# Side-chain swaps in a nanobody designed against DsrE

Target, the sulfur reduction protein DsrE from Actinomycetota (possibly a single domain): MSETLLFCNSHGADDPERATVPFIAAATAAVSGRTAVVVCTVEAVNLGVPGVADGIEEQGMPPLGDLVRQFTDAGGEIWLCSACALKRDITGDMELVPGATIVGAARIVEALTEGRAITLA

Starting nanobody (VHH): QVQLQESGGGTVQPGGSLKLSCSAAPEITSYIRLAGWFRQAPGQEREFVAGIRWRRGDTYYADSVKGRFTISRDNAMNAVYLQMNSVKAEDTAVYYCAAQLLYNGKIEEKYVAYWGQGTQVTVSS

Co-folded model of the target and the binder:
Amino acid sequence: MSETLLFCNSHGADDPERATVPFIAAATAAVSGRTAVVVCTVEAVNLGVPGVADGIEEQGMPPLGDLVRQFTDAGGEIWLCSACALKRDITGDMELVPGATIVGAARIVEALTEGRAITLA
Amino acid sequence: QVQLQESGGGTVQPGGSLKLSCSAAPEITSYIRLAGWFRQAPGQEREFVAGIRWRRGDTYYADSVKGRFTISRDNAMNAVYLQMNSVKAEDTAVYYCAAQLLYNGKIEEKYVAYWGQGTQVTVSS
């Protein structure tokens, strides 16, 4: 019985390295057949907007857009905190990155309680 | 493929008016969060002129153009406009339309995803 891995990420274009590290780990987990979610808060919710991750690259690391596509192609899910998303004009009527959904605090807390929360950067 | 297309540049006398237009390709309009105008005069760094929050319509301006320029957006036409009134010689520049896909409060040059090719505005008597 596999446990859902929840990778917490609060960075986007504001800190390319800290935005990228969680996706390196999450993509590796998803490609290996694990159930993985990246939980985006604060600046990271912008990563749910198509094209944003493609503009983010830390020297010496894979481009973030490629990691996001690899992760979601492997069945990974991206959760965008609803309060953080609304603050940034990201709403449910938008086309989001494949695999991304806007999720409320109650669902996030439930998932963190039932799975394994991971903060790497 | 051109994602942003400017028009409306030209020569105008000091104190005159000019309206710049920028149309956004349909494939990017649902993703734009901030749009705006920048300008670059010969020998100068490109500088911010005016910005607009795509969805909510909040506007903001560089101090040098406040009260003279107005930025606006037309949802039906997927277009952004810059109305330039009371123009001065120092407004002479190439004007660039810009679109930013992420929201972080204001449009910033380093986060701009799409640029227009630029349109020349020349203020001369």

The site on DsrE combines helices and loops. Target Asp89 draws a cluster of arginines from the binder's CDR1 and CDR2 loops, and CDR1 also reaches target Pro50 and Met94. CDR3 lies against target Ala13, Asn46, Gly51, Val52 and Arg88. Residues are numbered sequentially along each chain, not by an antibody scheme.

All structures and binding effects described here are computed predictions, not experimental measurements. Each step applies one or more swaps to the incumbent, the best design so far.

## Step 1: p.Arg56Lys

Lysine replaces binder Arg56 in CDR2, which forms a salt bridge with target Asp89 and a hydrogen bond to the backbone of target Leu86. The variant is about level by the score, and the starting design remains the incumbent. Lys56 only grazes Asp89. Both polar interactions vanish at no evident cost, suggesting that they add little or that a nearby positive charge suffices.

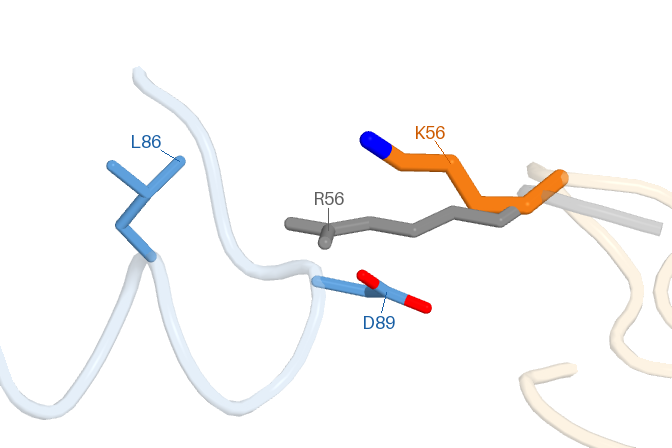
The p.Arg56Lys swap beside target Leu86 and Asp89, with the old side chain in gray, the new one in orange and target residues in blue. In every panel, a dashed line is a polar contact in that particular model; the text follows the consensus of the predictions, so the two can differ.

## Step 2: p.Arg55Lys

The neighbouring CDR2 residue, Arg55, becomes lysine. The arginine rests against target Asp89, hydrogen-bonds to target Thr91 and forms a salt bridge with target Asp93. This variant comes out ahead in the prediction and becomes the incumbent. Lys55 retains only the packing against Asp89, so the contacts do not explain the gain.

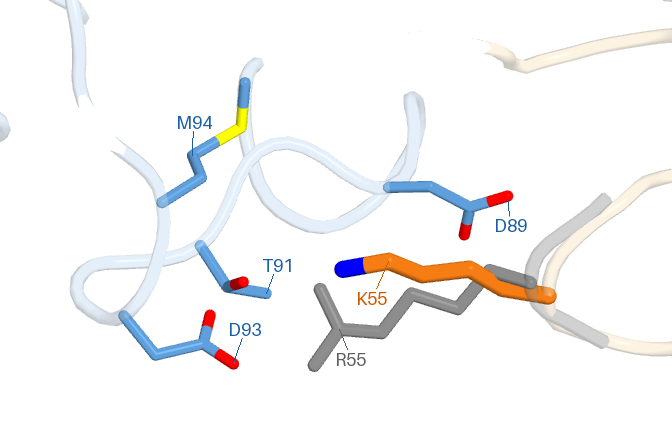
The p.Arg55Lys swap with target Asp89, Thr91, Asp93 and Met94.

## Step 3: p.Tyr103Asn/p.Tyr111Met

Two CDR3 tyrosines change together. Binder Tyr103 lies against target Arg88 and hydrogen-bonds through its backbone to target Asn46, while binder Tyr111 touches target Ala13. The modelled interface deteriorates sharply, and both swaps are dropped. No reliable binding arrangement emerges. Removing both rings may strip away packing surface or unsettle the loop, but neither swap can be singled out.

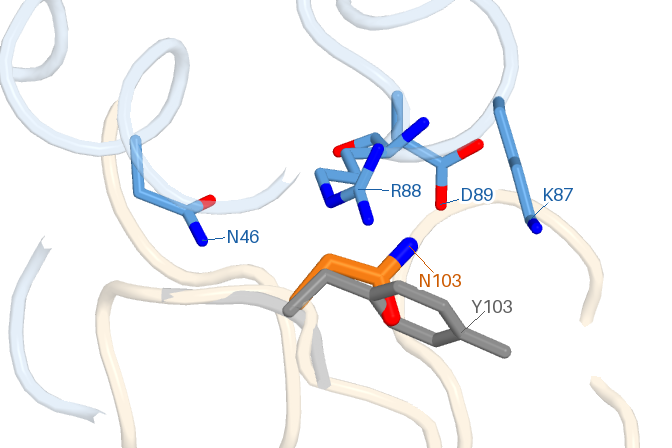
The p.Tyr103Asn swap, overlaid on the earlier design's pose, with target Asn46, Lys87, Arg88 and Asp89.

## Step 4: p.Tyr111Trp

Binder Tyr111, the CDR3 contact with target Ala13, is enlarged to tryptophan. The result is inferior by the score, so tyrosine stays. Trp111 still touches Ala13 and adds a hydrogen bond to its backbone, and binder Asn104 gains one to target Asn46. These additions do not account for the decline, although the larger ring may be harder to accommodate.

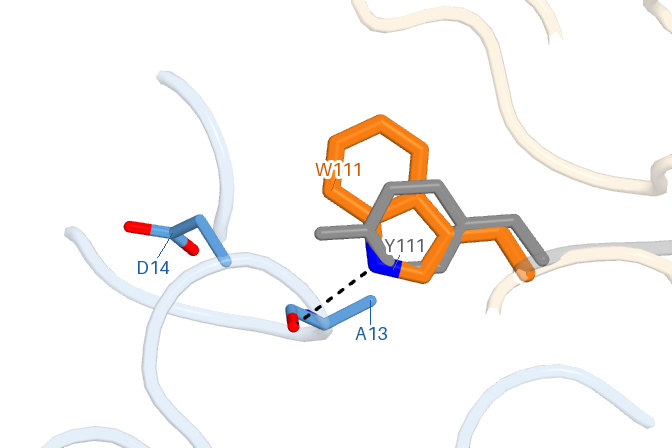
The p.Tyr111Trp swap with target Ala13 and Asp14.

## Step 5: p.Leu101Val

Valine replaces binder Leu101, a CDR3 residue that sits against target Gly51. The prediction puts this variant far behind, and it is discarded. Val101 makes only glancing contact with target Val49 and Val52. Valine is shorter and branches next to the backbone, so it may fail to reach Gly51 or may distort the loop.

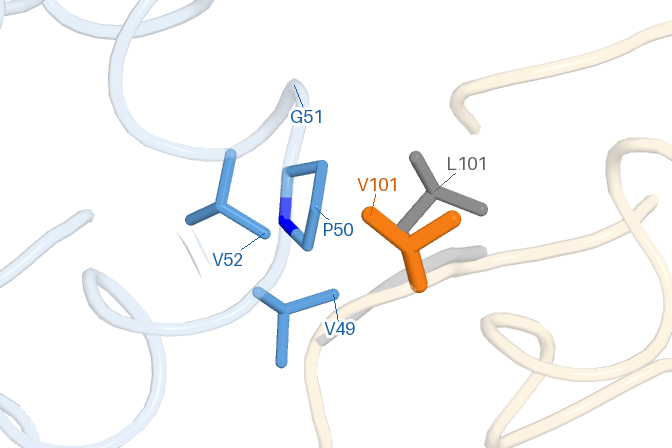
The p.Leu101Val swap with target Val49, Pro50, Gly51 and Val52.

## Step 6: p.Arg33Phe

Binder Arg33 in CDR1 becomes phenylalanine. The arginine hydrogen-bonds to the backbone of target Asp89 and lies along both that residue and target Met94. By the score the variant is far inferior, and the incumbent stands. The nanobody cannot be placed on the target with confidence. With the rest of the binder as it is, the ring apparently fails to make up for the arginine's interactions.

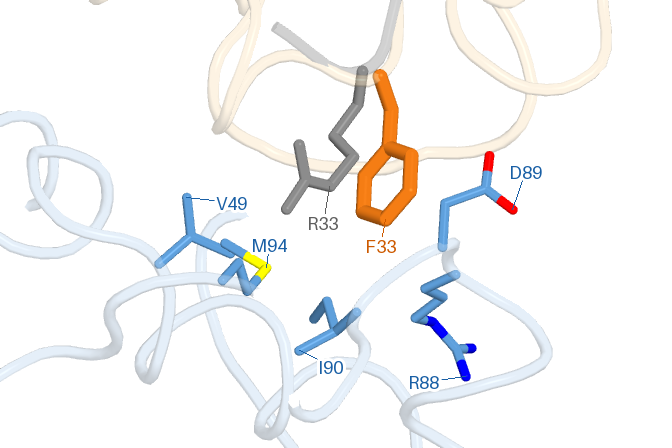
The p.Arg33Phe swap, overlaid on the earlier design's pose, with target Val49, Arg88, Asp89, Ile90 and Met94.

## Step 7: p.Leu101Asn

Asparagine takes the place of binder Leu101, the CDR3 neighbour of target Gly51. The modelled interface holds about steady, and the incumbent keeps its leucine. Asn101 settles against target Val52. Asparagine is polar but, like leucine, branches one carbon farther out than valine, which suggests that shape matters more here than hydrophobicity.

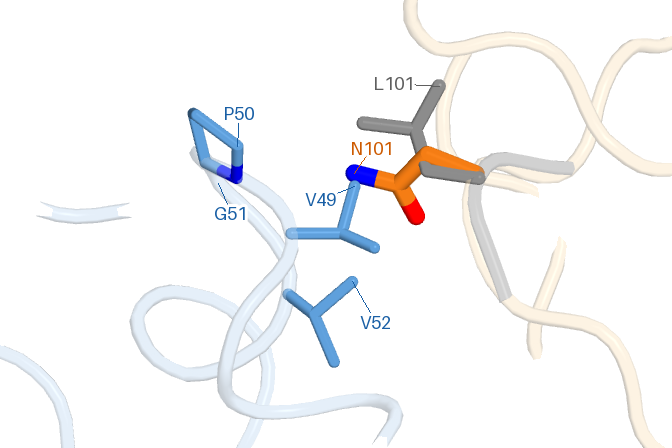
The p.Leu101Asn swap with target Val49, Pro50, Gly51 and Val52.

## Step 8: p.Tyr31Glu

Glutamate replaces binder Tyr31 in CDR1, which in the incumbent covers target Val49, Pro50 and Met94. This design comes out far behind in the prediction and is set aside. It has no dependable bound geometry. A plausible cause is the exchange of a ring for a carboxylate on a nonpolar patch, close to the like charge of target Glu95.

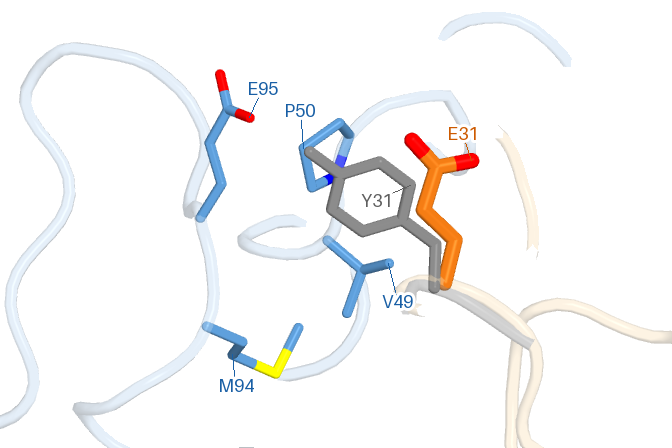
The p.Tyr31Glu swap with target Val49, Pro50, Met94 and Glu95.

## Step 9: p.Tyr31Phe/p.Tyr103Val

Binder Tyr31, which meets target Val49, Pro50 and Met94, loses its hydroxyl. Binder Tyr103, which contacts target Asn46 and Arg88, shrinks to valine. The modelled interface deteriorates, and neither swap is kept.

Phe31 touches only Pro50. Val103 still leans on Arg88, and its backbone hydrogen bond moves there from Asn46. Binder Asn104 gains a hydrogen bond to Asn46, while binder Arg33 loses its packing against target Asp89. Reduced CDR1 packing may contribute, but the effects of the two swaps cannot be separated.

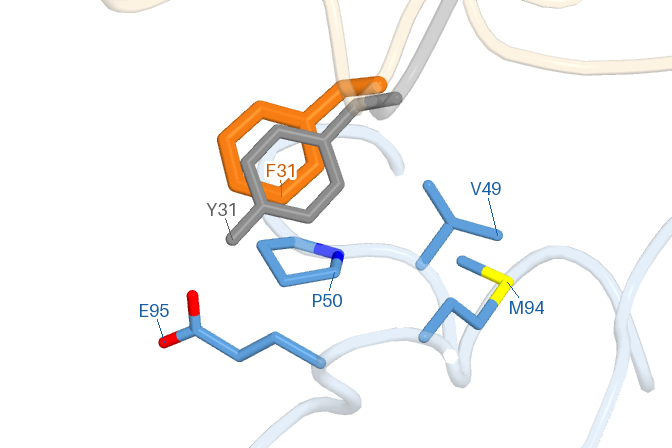
The p.Tyr31Phe swap with target Val49, Pro50, Met94 and Glu95.

## Step 10: p.Arg53Leu

Leucine replaces binder Arg53 in CDR2, which forms a salt bridge with target Asp89 and a hydrogen bond to the backbone of target Lys87. The variant is greatly inferior by the score, so arginine stays. The prediction yields no trustworthy complex. Leucine can make neither polar interaction, and their loss is the likely cause. Unlike the lysine swaps at binder positions 55 and 56, this one also removes a positive charge.

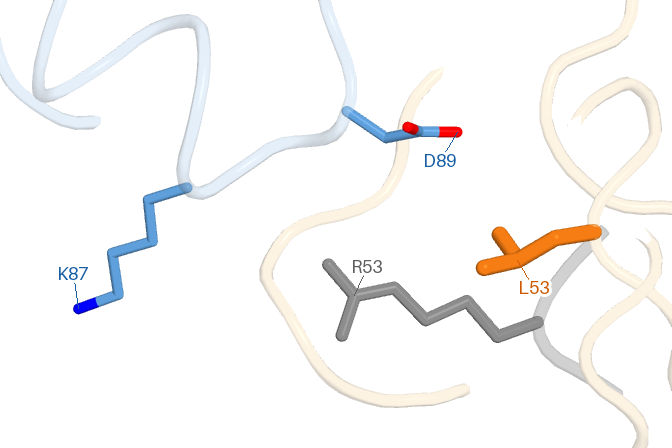
The p.Arg53Leu swap with target Lys87 and Asp89.

## Step 11: p.Arg33Phe/p.Leu101Asn

The swaps of steps 6 and 7 are combined, replacing binder Arg33, which contacts target Asp89 and Met94, and binder Leu101, which contacts target Gly51. The pair comes out ahead in the prediction and joins Lys55 in the incumbent.

Phe33 nestles among target Val49, Asp89, Ile90 and Met94, a largely hydrophobic setting suited to a ring. Asn101 meets target Val52. Binder Lys55 gains a hydrogen bond to the Asp89 backbone, possibly taking over the role of Arg33.

On the same incumbent, p.Arg33Phe alone is a large setback and p.Leu101Asn alone is neutral, so the gain belongs to the combination. Asn101 may give the ring room to seat itself, although the contacts do not establish this.

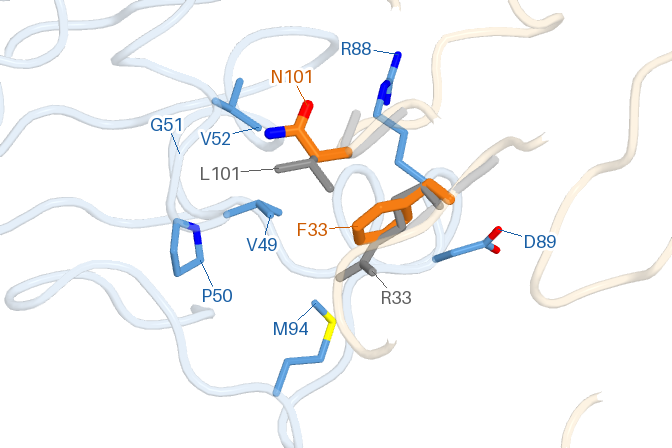
The p.Arg33Phe/p.Leu101Asn swaps with target Val49, Pro50, Gly51, Val52, Arg88, Asp89 and Met94.

## Step 12: p.Leu102Phe

Binder Leu102 in CDR3, which rests against target Asn46 and Val52, becomes phenylalanine. The modelled interface improves, and the swap is carried forward. Phe102 keeps those contacts and extends to target Ala13, whose backbone now forms a hydrogen bond with binder Tyr111. Meanwhile, binder Tyr31 parts from target Val49, and binder Asn101 from Val52. The larger ring probably fills the space toward Ala13 well enough to outweigh these losses.

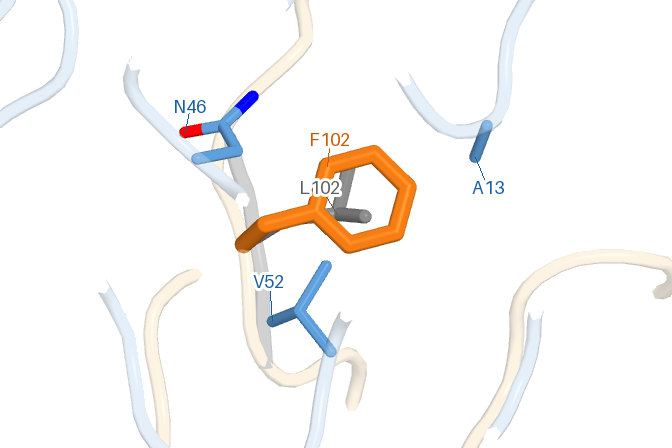
The p.Leu102Phe swap with target Ala13, Asn46 and Val52.

## Step 13: p.Phe102Tyr

This swap adds a hydroxyl to binder Phe102, the ring lying among target Ala13, Asn46 and Val52. It leaves the design far behind in the prediction, and phenylalanine is retained. Tyr102 touches the same residues, but binder Tyr111 loses its hydrogen bond to the Ala13 backbone. The hydroxyl may crowd a snug space or be buried without a polar partner.

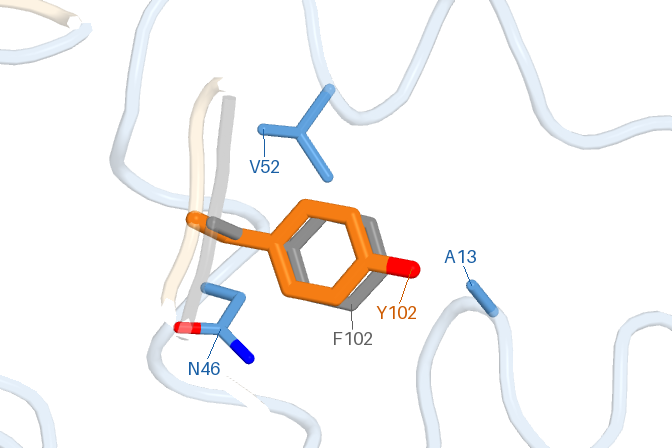
The p.Phe102Tyr swap with target Ala13, Asn46 and Val52.

## Step 14: p.Phe33Ser

Serine replaces binder Phe33, the CDR1 ring in contact with target Val49, Asp89, Ile90 and Met94. The variant proves inferior by the score and is not adopted. Ser33 merely brushes Asp89. A small polar side chain presumably leaves the hydrophobic patch uncovered, which supports a packing role for the ring.

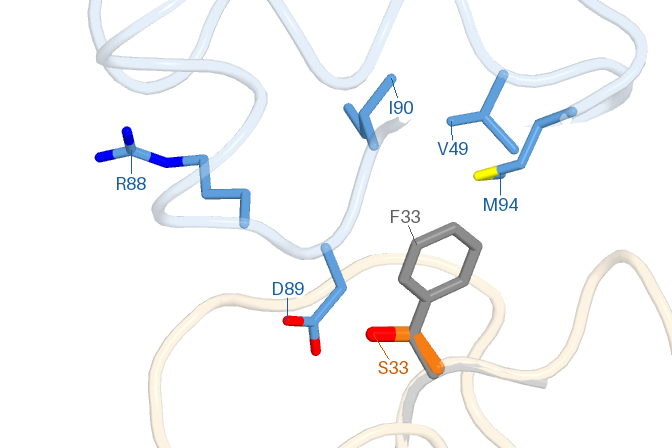
The p.Phe33Ser swap with target Val49, Arg88, Asp89, Ile90 and Met94.

## Step 15: p.Lys55Gln/p.Phe102Val

Glutamine replaces binder Lys55, which lies against target Asp89 and hydrogen-bonds to its backbone. Valine replaces binder Phe102, which contacts target Ala13, Asn46 and Val52. The modelled interface deteriorates severely, leaving the incumbent unchanged. No convincing placement of the nanobody is found. The lost charge near Asp89, the lost bulk in CDR3, or both could be responsible.

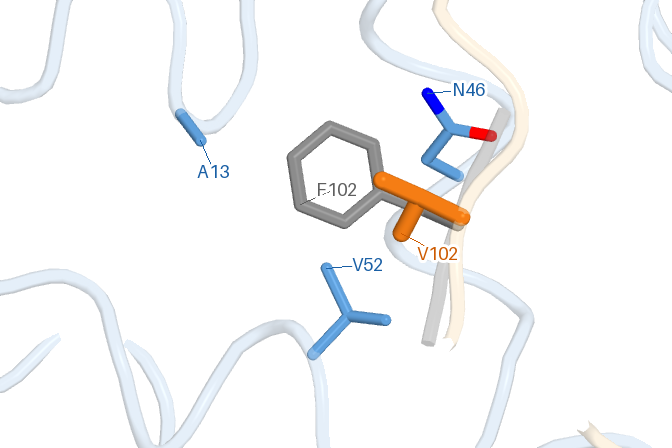
The p.Phe102Val swap with target Ala13, Asn46 and Val52.

## Resulting design: p.Arg33Phe/p.Arg55Lys/p.Leu101Asn/p.Leu102Phe

The incumbent from step 12 is the best design overall. It is far superior to the starting nanobody by the score, and its interface is predicted with confidence.

Final sequence: QVQLQESGGGTVQPGGSLKLSCSAAPEITSYIFLAGWFRQAPGQEREFVAGIRWKRGDTYYADSVKGRFTISRDNAMNAVYLQMNSVKAEDTAVYYCAAQNFYNGKIEEKYVAYWGQGTQVTVSS

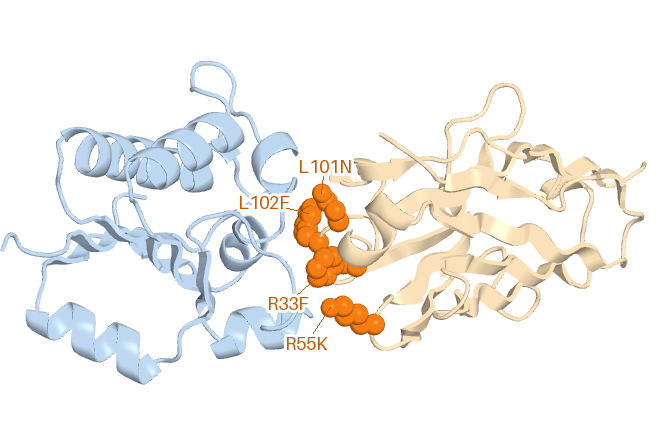
The whole final complex, with the target in pale blue, the binder in pale orange and the side chains that differ from the start as orange spheres.

## What the predictions favor against DsrE

Around target Asp89, the predictions favor positively charged hydrogen-bond donors in CDR2. Binder Arg53 appears to be an anchor, lysine is preferred to arginine at position 55, and either serves at position 56 in the starting design.

On the nonpolar surfaces, they favor aromatic rings. Binder Tyr31 covers target Pro50, and binder Phe102 spans target Ala13, Asn46 and Val52. Binder Phe33 suits target Val49, Ile90 and Met94, but helps only with asparagine in place of leucine at binder position 101, so a swap that fails alone can still be useful in a pair. Binder Tyr103 and Tyr111, against target Arg88 and Ala13 respectively, are best retained, although position 103 is never varied alone.

In the binder, the predictions argue against glutamate at 31, serine at 33, leucine at 53, valine at 101, tyrosine at 102 and tryptophan at 111. They favor well-fitted rings and positive charge near target Asp89 more consistently than they favor additional hydrogen bonds.